Engineer: The target is a DUF1659 domain-containing protein from Romboutsia, possibly just one domain of it: MAVTVLNNPAGLRLKFDLGKDDLTGKTKVKSKTFSNVKYNASNEDVYEVASAIESLQEYPVLEVAKIDNTTLA

The starting binder is a nanobody, numbered sequentially along its chain: DVQLVESGGGLVQAGGSLGLSCAASGTIASRNLMGWYRQAPGKQREMVATSLNEGLDVYADSAKGRFTISRDNAKNTVYLQMNSLKPEDTAVYYCNYIDLENRANMEPYWGQGTQVTVSS

Computed backbone of the complex, before any changes:
Amino acid sequence: MAVTVLNNPAGLRLKFDLGKDDLTGKTKVKSKTFSNVKYNASNEDVYEVASAIESLQEYPVLEVAKIDNTTLA
Amino acid sequence: DVQLVESGGGLVQAGGSLGLSCAASGTIASRNLMGWYRQAPGKQREMVATSLNEGLDVYADSAKGRFTISRDNAKNTVYLQMNSLKPEDTAVYYCNYIDLENRANMEPYWGQGTQVTVSS
């Protein structure tokens, strides 16, 4: 029985460092997810886009993730 | 030295459409990002969509399904087709360019912005 693989568009998630909460001492973080990334985009291209986004705003990026979406049938 | 010329903004009723364009001129890197950011009154500037000139396009969730970014690499021009516009899309839309070939000088360039106003 053959399995069909469907490569759906991927997501790009960035986790931002918002600094420490003075009362708790924990790092405040915020994630943003961007959509419609081509499933076969190279990791290098995705990382360069993420780096550019980081350079255009004040918060450092703690994590860059490509979120692949595969449907098996 | 890159200059960006935006056009296409204006006043539109909710549910309407607008097309924005931005042409880059000057010393254009063969590998670059061009995209659209917007800033509404009292809000921080946010990314709407960005496009690598080798075919990678990335969208904010607020733009998904309504906006389409496209490029004409021969003219170093990026476009934003905005459909199903809502009053909350009212903002100044800025074109952006980033040189990806010279990472030591990864310096963003910005257009002057074009006003988009969506009336209810």

Where is the site?

Analyst: It spans the target's helical residues D45 to V49, S51 to I53, S55 and L56, strand residues L12 and K32 to S35, and loop residues N36 to K38 and A41. Every structure and outcome here is a computer prediction, with nothing measured. The starting design has no dependable pose, so its contacts are unknown.

Engineer: What does the binder mutation R103→N, in CDR3, do to the strength of the complex?

Analyst: It is predicted to weaken it. The design still has no reliable pose, so contacts cannot say why. The start remains the current lead.

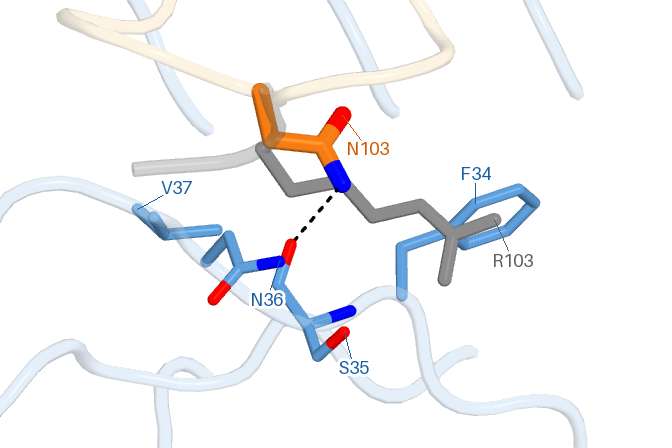
R103→N near target F34 to V37, with the old binder laid onto the new pose; close-ups show old side chains gray, new ones orange and target residues blue. Only one of the repeated predictions is pictured each time, with dashes for its possible hydrogen bonds; some don't hold up in repeat predictions, and the text doesn't count them.

Engineer: Is L56→F in the binder's CDR2, with N96→H in CDR3, favourable?

Analyst: The pair is neutral in the prediction and is dropped. Neither aromatic ring comes with a settled pose.

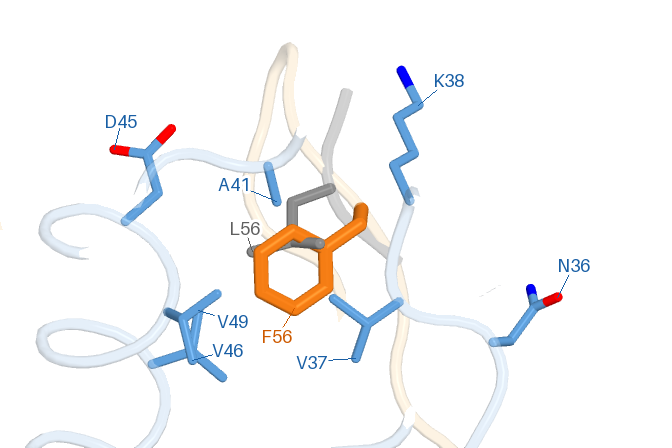
L56→F with target N36 to K38, A41, D45, V46 and V49.

Engineer: Claim: Y59→E in CDR2 with L100→R in CDR3 beats the current lead. Agree?

Analyst: Disagree; predicted binding is about equal. Contacts do appear: E59 makes a backbone-to-backbone hydrogen bond with target S35, while R100 packs against target E48, forms a salt bridge with it and hydrogen-bonds to its backbone. They bring no net gain, so the lead stays.

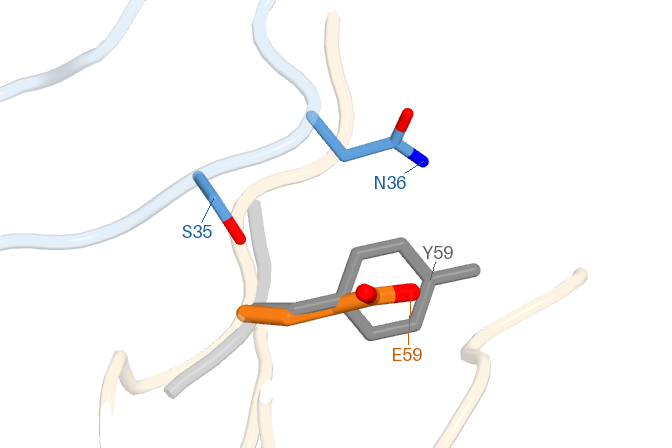
Y59→E with target S35 and N36.

Engineer: Does D57→E in CDR2 with L100→Y in CDR3 reduce binding?

Analyst: Yes, it is expected to. Both side chains grow, but with no trustworthy pose, neither can be singled out.

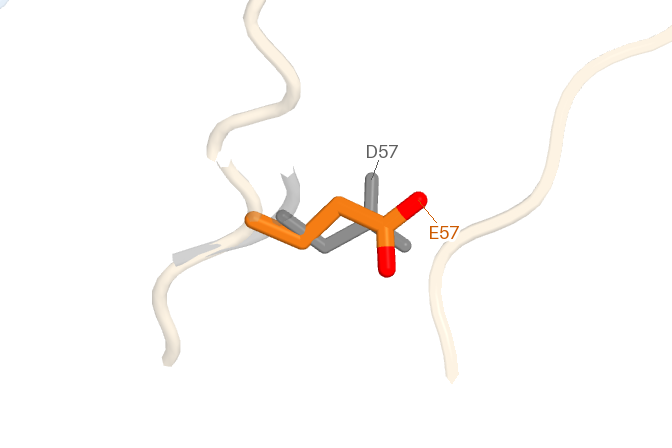
D57→E, with the old binder laid onto the new pose and no target residue close enough to draw.

Engineer: How does E54→S, in CDR2, affect the complex?

Analyst: It strengthens the modelled complex, and this design becomes the current lead. There is now a credible pose, with S54 hydrogen-bonding to target D45. Glutamate probably repelled that aspartate, whereas a small, neutral hydroxyl can donate a bond to it.

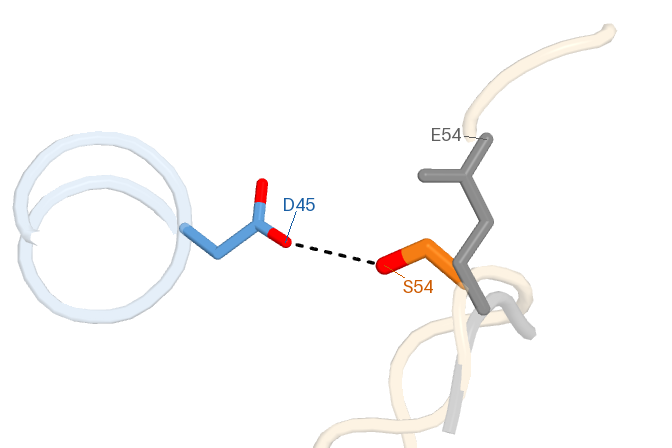
E54→S with target D45.

Engineer: In CDR2, V58 packs against target F34 and V49; in CDR3, P108 rests on target L56. Is V58→Y with P108→W favourable?

Analyst: No, it is predicted to be strongly unfavourable, and the pose becomes uncertain. Large rings may not fit where compact residues sat, though either mutation could be responsible.

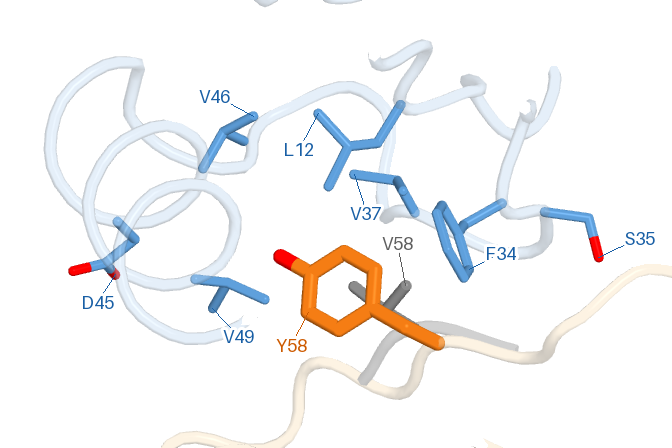
V58→Y with target L12, F34, S35, V37, D45, V46 and V49.

Engineer: R103 only grazes target E48. Claim: R103→M makes a better binder.

Analyst: Disagree; predicted binding is far worse, with no dependable pose. Methionine keeps much of the length but none of the charge. Since asparagine also fared worse, attraction to the acidic helix may matter more than that light touch suggests.

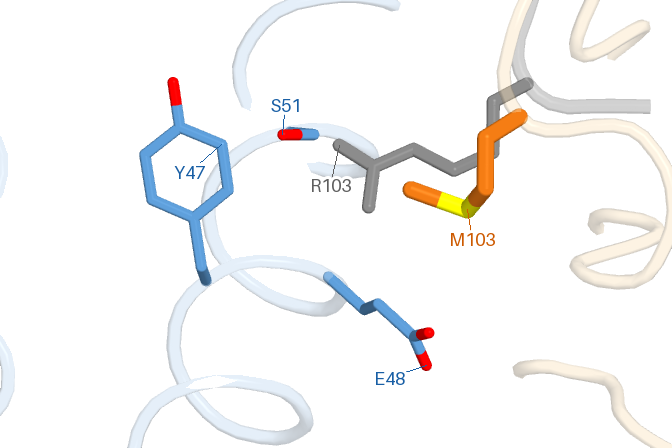
R103→M with target Y47, E48 and S51.

Engineer: R31, in CDR1, forms salt bridges with target D45 and E48. Does R31→M reduce binding?

Analyst: Yes, sharply in the prediction, and the pose is no longer reliable. Those acids lie about a helical turn apart, where one arginine can reach both. Neutral methionine presumably removes that anchor.

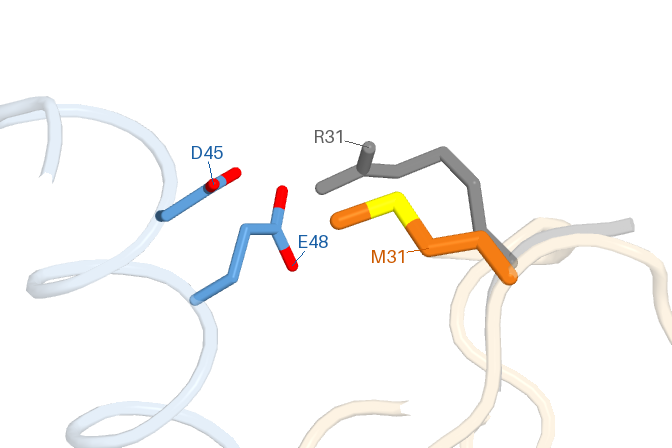
R31→M with target D45 and E48.

Engineer: L52, in CDR2, lies against target D45 and V49. What does L52→Y do to the complex?

Analyst: It greatly weakens the modelled complex, leaving no settled pose. The space against the helix likely suits leucine but not a longer, rigid ring.

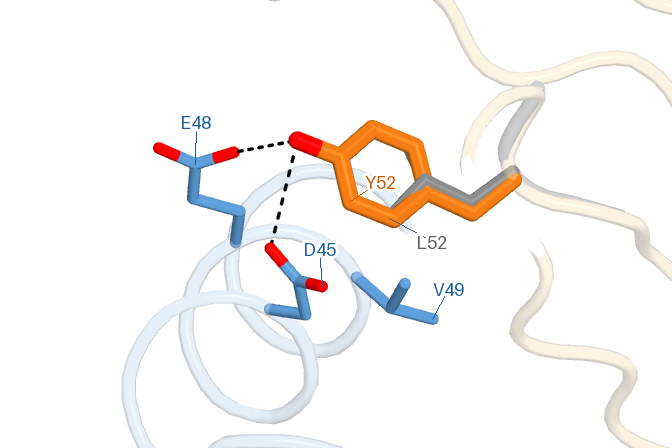
L52→Y with target D45, E48 and V49.

Engineer: L100 packs against target E48. Is L100→F a favourable change?

Analyst: No, it is computed to be unfavourable. F100 keeps E48 and adds target A52, and framework D61 gains a hydrogen bond to target S35. These gains don't explain the decline, though the earlier design with tyrosine here also fell.

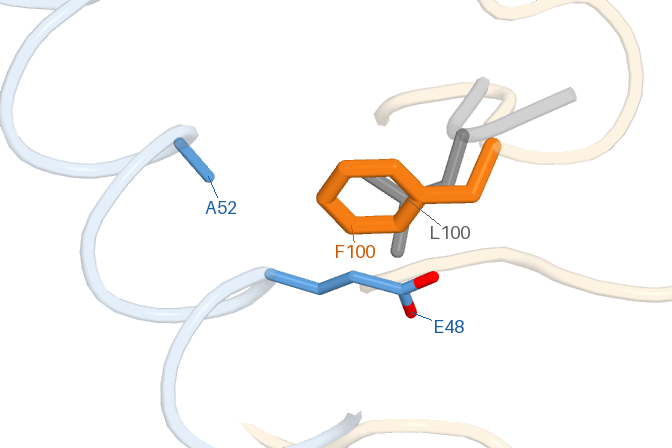
L100→F with target E48 and A52.

Engineer: D57 brushes target S35, N36 and V37, and V58 sits on target F34 and V49. Claim: D57→V with V58→N improves on the current lead.

Analyst: Disagree; expected binding is far worse, and the pose is in doubt. A polar amide would suit that hydrophobic patch poorly, but losing the aspartate could also contribute.

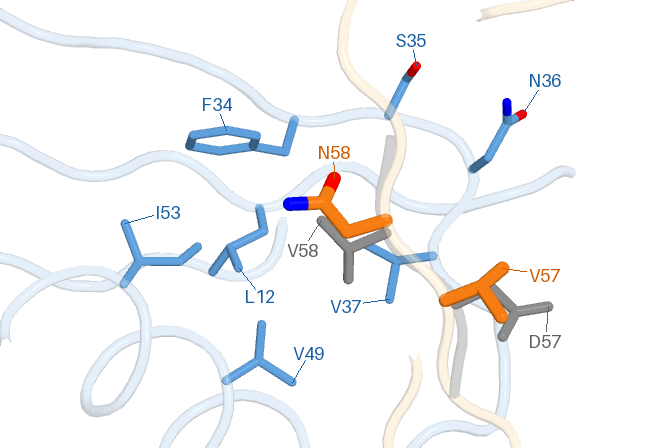
V58→N and D57→V with target L12, F34 to V37, V49 and I53.

Engineer: Y59 shares a backbone hydrogen bond with target S35 and packs against target N36. I98, in CDR3, packs against target A52 and L56. Does Y59→L with I98→V reduce binding?

Analyst: No, predicted binding increases, and both mutations enter the current lead. L59 keeps both contacts, as is plausible when the hydrogen bond needs only backbone. V98 touches its two partners more lightly. Smaller side chains may ease the fit, but neither can be credited alone.

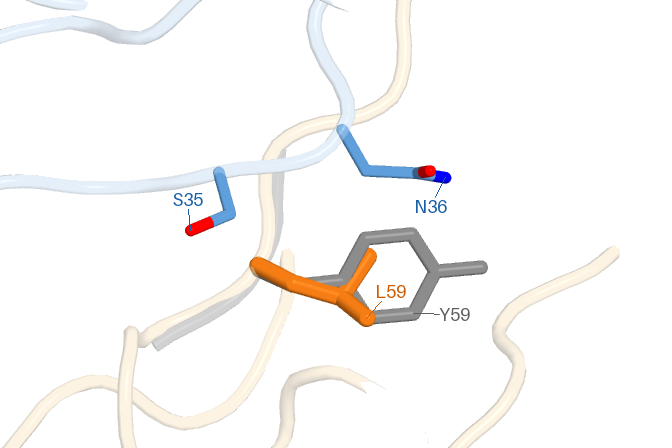
Y59→L with target S35 and N36.

Engineer: M106, in CDR3, rests on target S51 and A52. How does M106→L affect the complex?

Analyst: It is predicted to weaken it. L106 only skims target S51, A52 and S55. Flexible, unbranched methionine probably lies along this stretch of helix better than shorter, branched leucine.

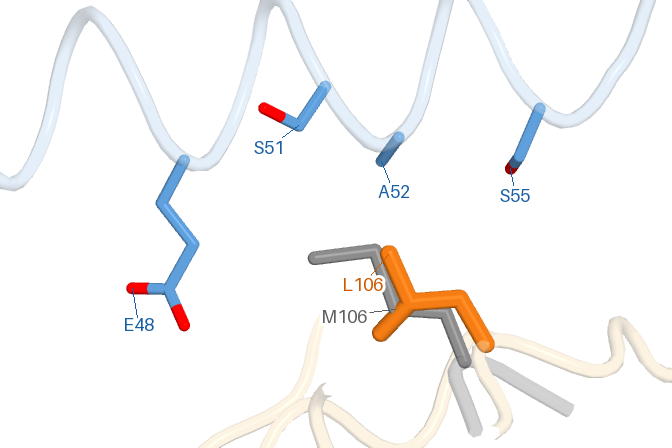
M106→L with target E48, S51, A52 and S55.

Engineer: L33, in CDR1, packs against target V49. Is L33→I favourable?

Analyst: No, the prediction is unfavourable. I33 keeps V49 and adds target A52, and framework K64 reaches target N36. However, V58 loses target L12, and L59 loses both its bond to target S35 and its packing on N36. Branching nearer the backbone may shift the binder away from the strand.

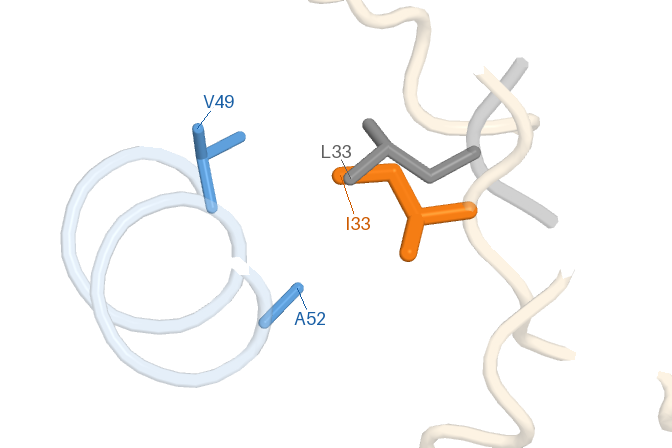
L33→I with target V49 and A52.

Engineer: A104, in CDR3, has no lasting target contact. Claim: A104→R binds better.

Analyst: Disagree; it is about equal in the prediction and is not kept. Arginine finds no steady partner either, which suggests that positive charge needs the right placement to help.

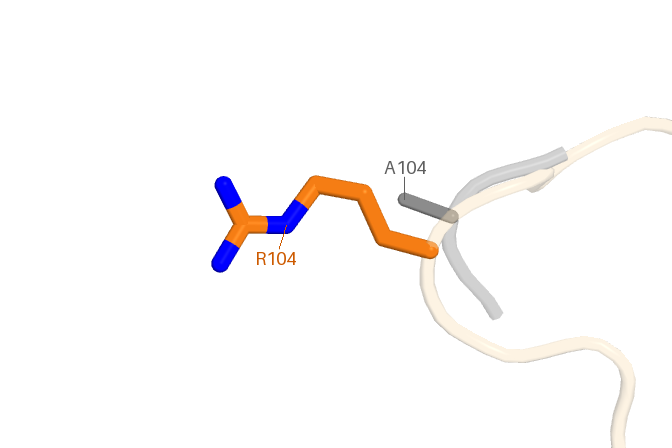
A104→R, with no target residue close enough to draw.

Engineer: P108 packs against target L56. Does P108→A reduce binding?

Analyst: No, modelled binding increases, making this the current lead. A108 makes only faint contact with that leucine, so contacts don't explain the gain. Removing proline's ring may let CDR3 settle more comfortably, and a preference for small size would fit the earlier decline of the pair containing tryptophan.

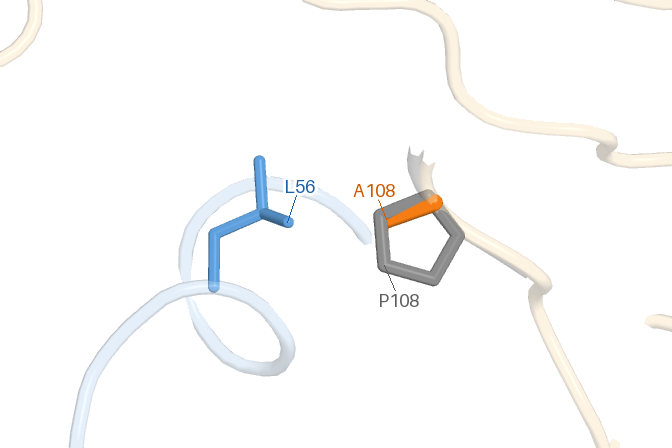
P108→A with target L56.

Engineer: A29, in CDR1, makes no steady contact with the target. What does A29→S do to the complex?

Analyst: Nothing notable is predicted, and the lead stays. The added hydroxyl also lacks a regular target partner.

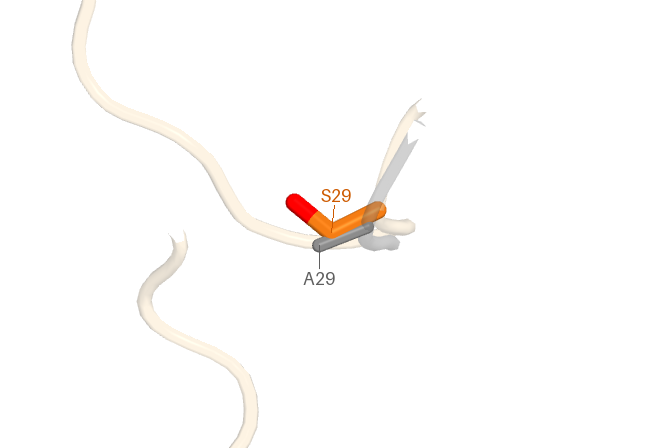
A29→S, with no target residue near enough to draw.

Engineer: A104 still has no lasting contact. Is A104→R favourable now that the lead carries A108?

Analyst: It is again computed to be neutral, and is left out. The arginine still does not engage the target consistently.

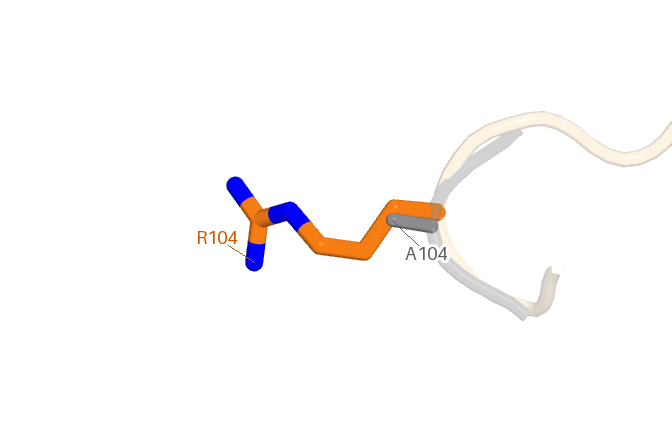
A104→R, again with no target residue close enough to draw.

Engineer: N96, in CDR3, just reaches target L56. Claim: N96→V is better than the current lead.

Analyst: Agree, it is predicted to bind better and is kept. V96 packs against target L56, likely a better match than a polar amide. Elsewhere, L33 picks up packing on target V49 and V58 on target V37, while the binder's own L56 loses V37 and M106 loses target A52.

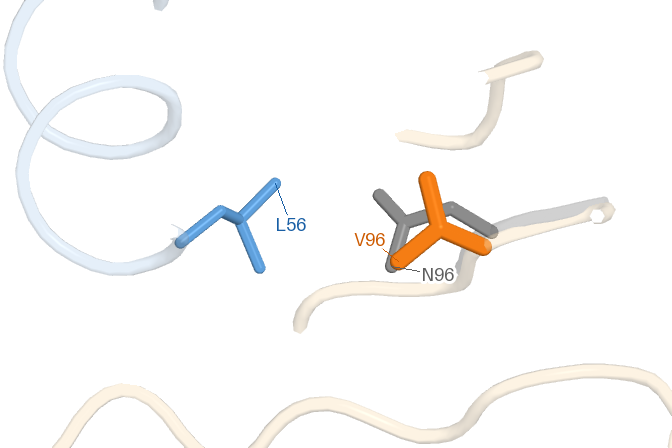
N96→V with target L56.

Engineer: Which design is best overall?

Analyst: This one, carrying E54→S, Y59→L, N96→V, I98→V and P108→A. It has a confidently modelled interface and far better predicted binding than the start: DVQLVESGGGLVQAGGSLGLSCAASGTIASRNLMGWYRQAPGKQREMVATSLNSGLDVLADSAKGRFTISRDNAKNTVYLQMNSLKPEDTAVYYCVYVDLENRANMEAYWGQGTQVTVSS

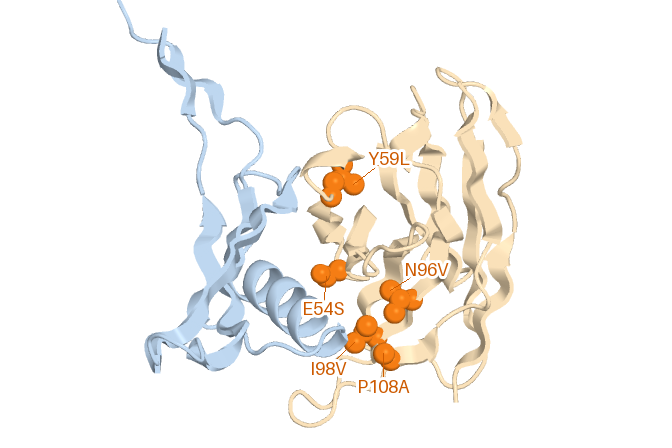
The whole final complex, target pale blue and binder pale orange, with side chains that differ from the start as orange spheres.

Engineer: So what does this target want from a binder?

Analyst: At the target's acidic D45 and E48, the predictions favor positive charge and a hydrogen-bond donor. Binder R31 bridges both acids, R103 ends up in a salt bridge with E48, and S54 bonds to D45.

Around target V49 and F34, they favor aliphatic side chains of modest size. Binder L33, L52, L56 and V58 all meet V49, while V58 and framework M47 cover F34. Beside that patch, target S35 takes hydrogen bonds from the backbone of binder L59 and from D61.

Farther along the helix, they favor leucine at binder position 100 and methionine at 106. Target L56 is surrounded by binder V96 and V98 and framework Y37 and W110, with alanine preferred to proline at nearby 108.

They argue against glutamate at binder position 54, neutral replacements for R31 or R103, aromatic rings at 52 or 100, and isoleucine at 33. Bulky or polar residues at 58 are suspect too, though they appear only in paired mutations. The changes at 29 and 104, which lack steady target contact, offer no predicted gain.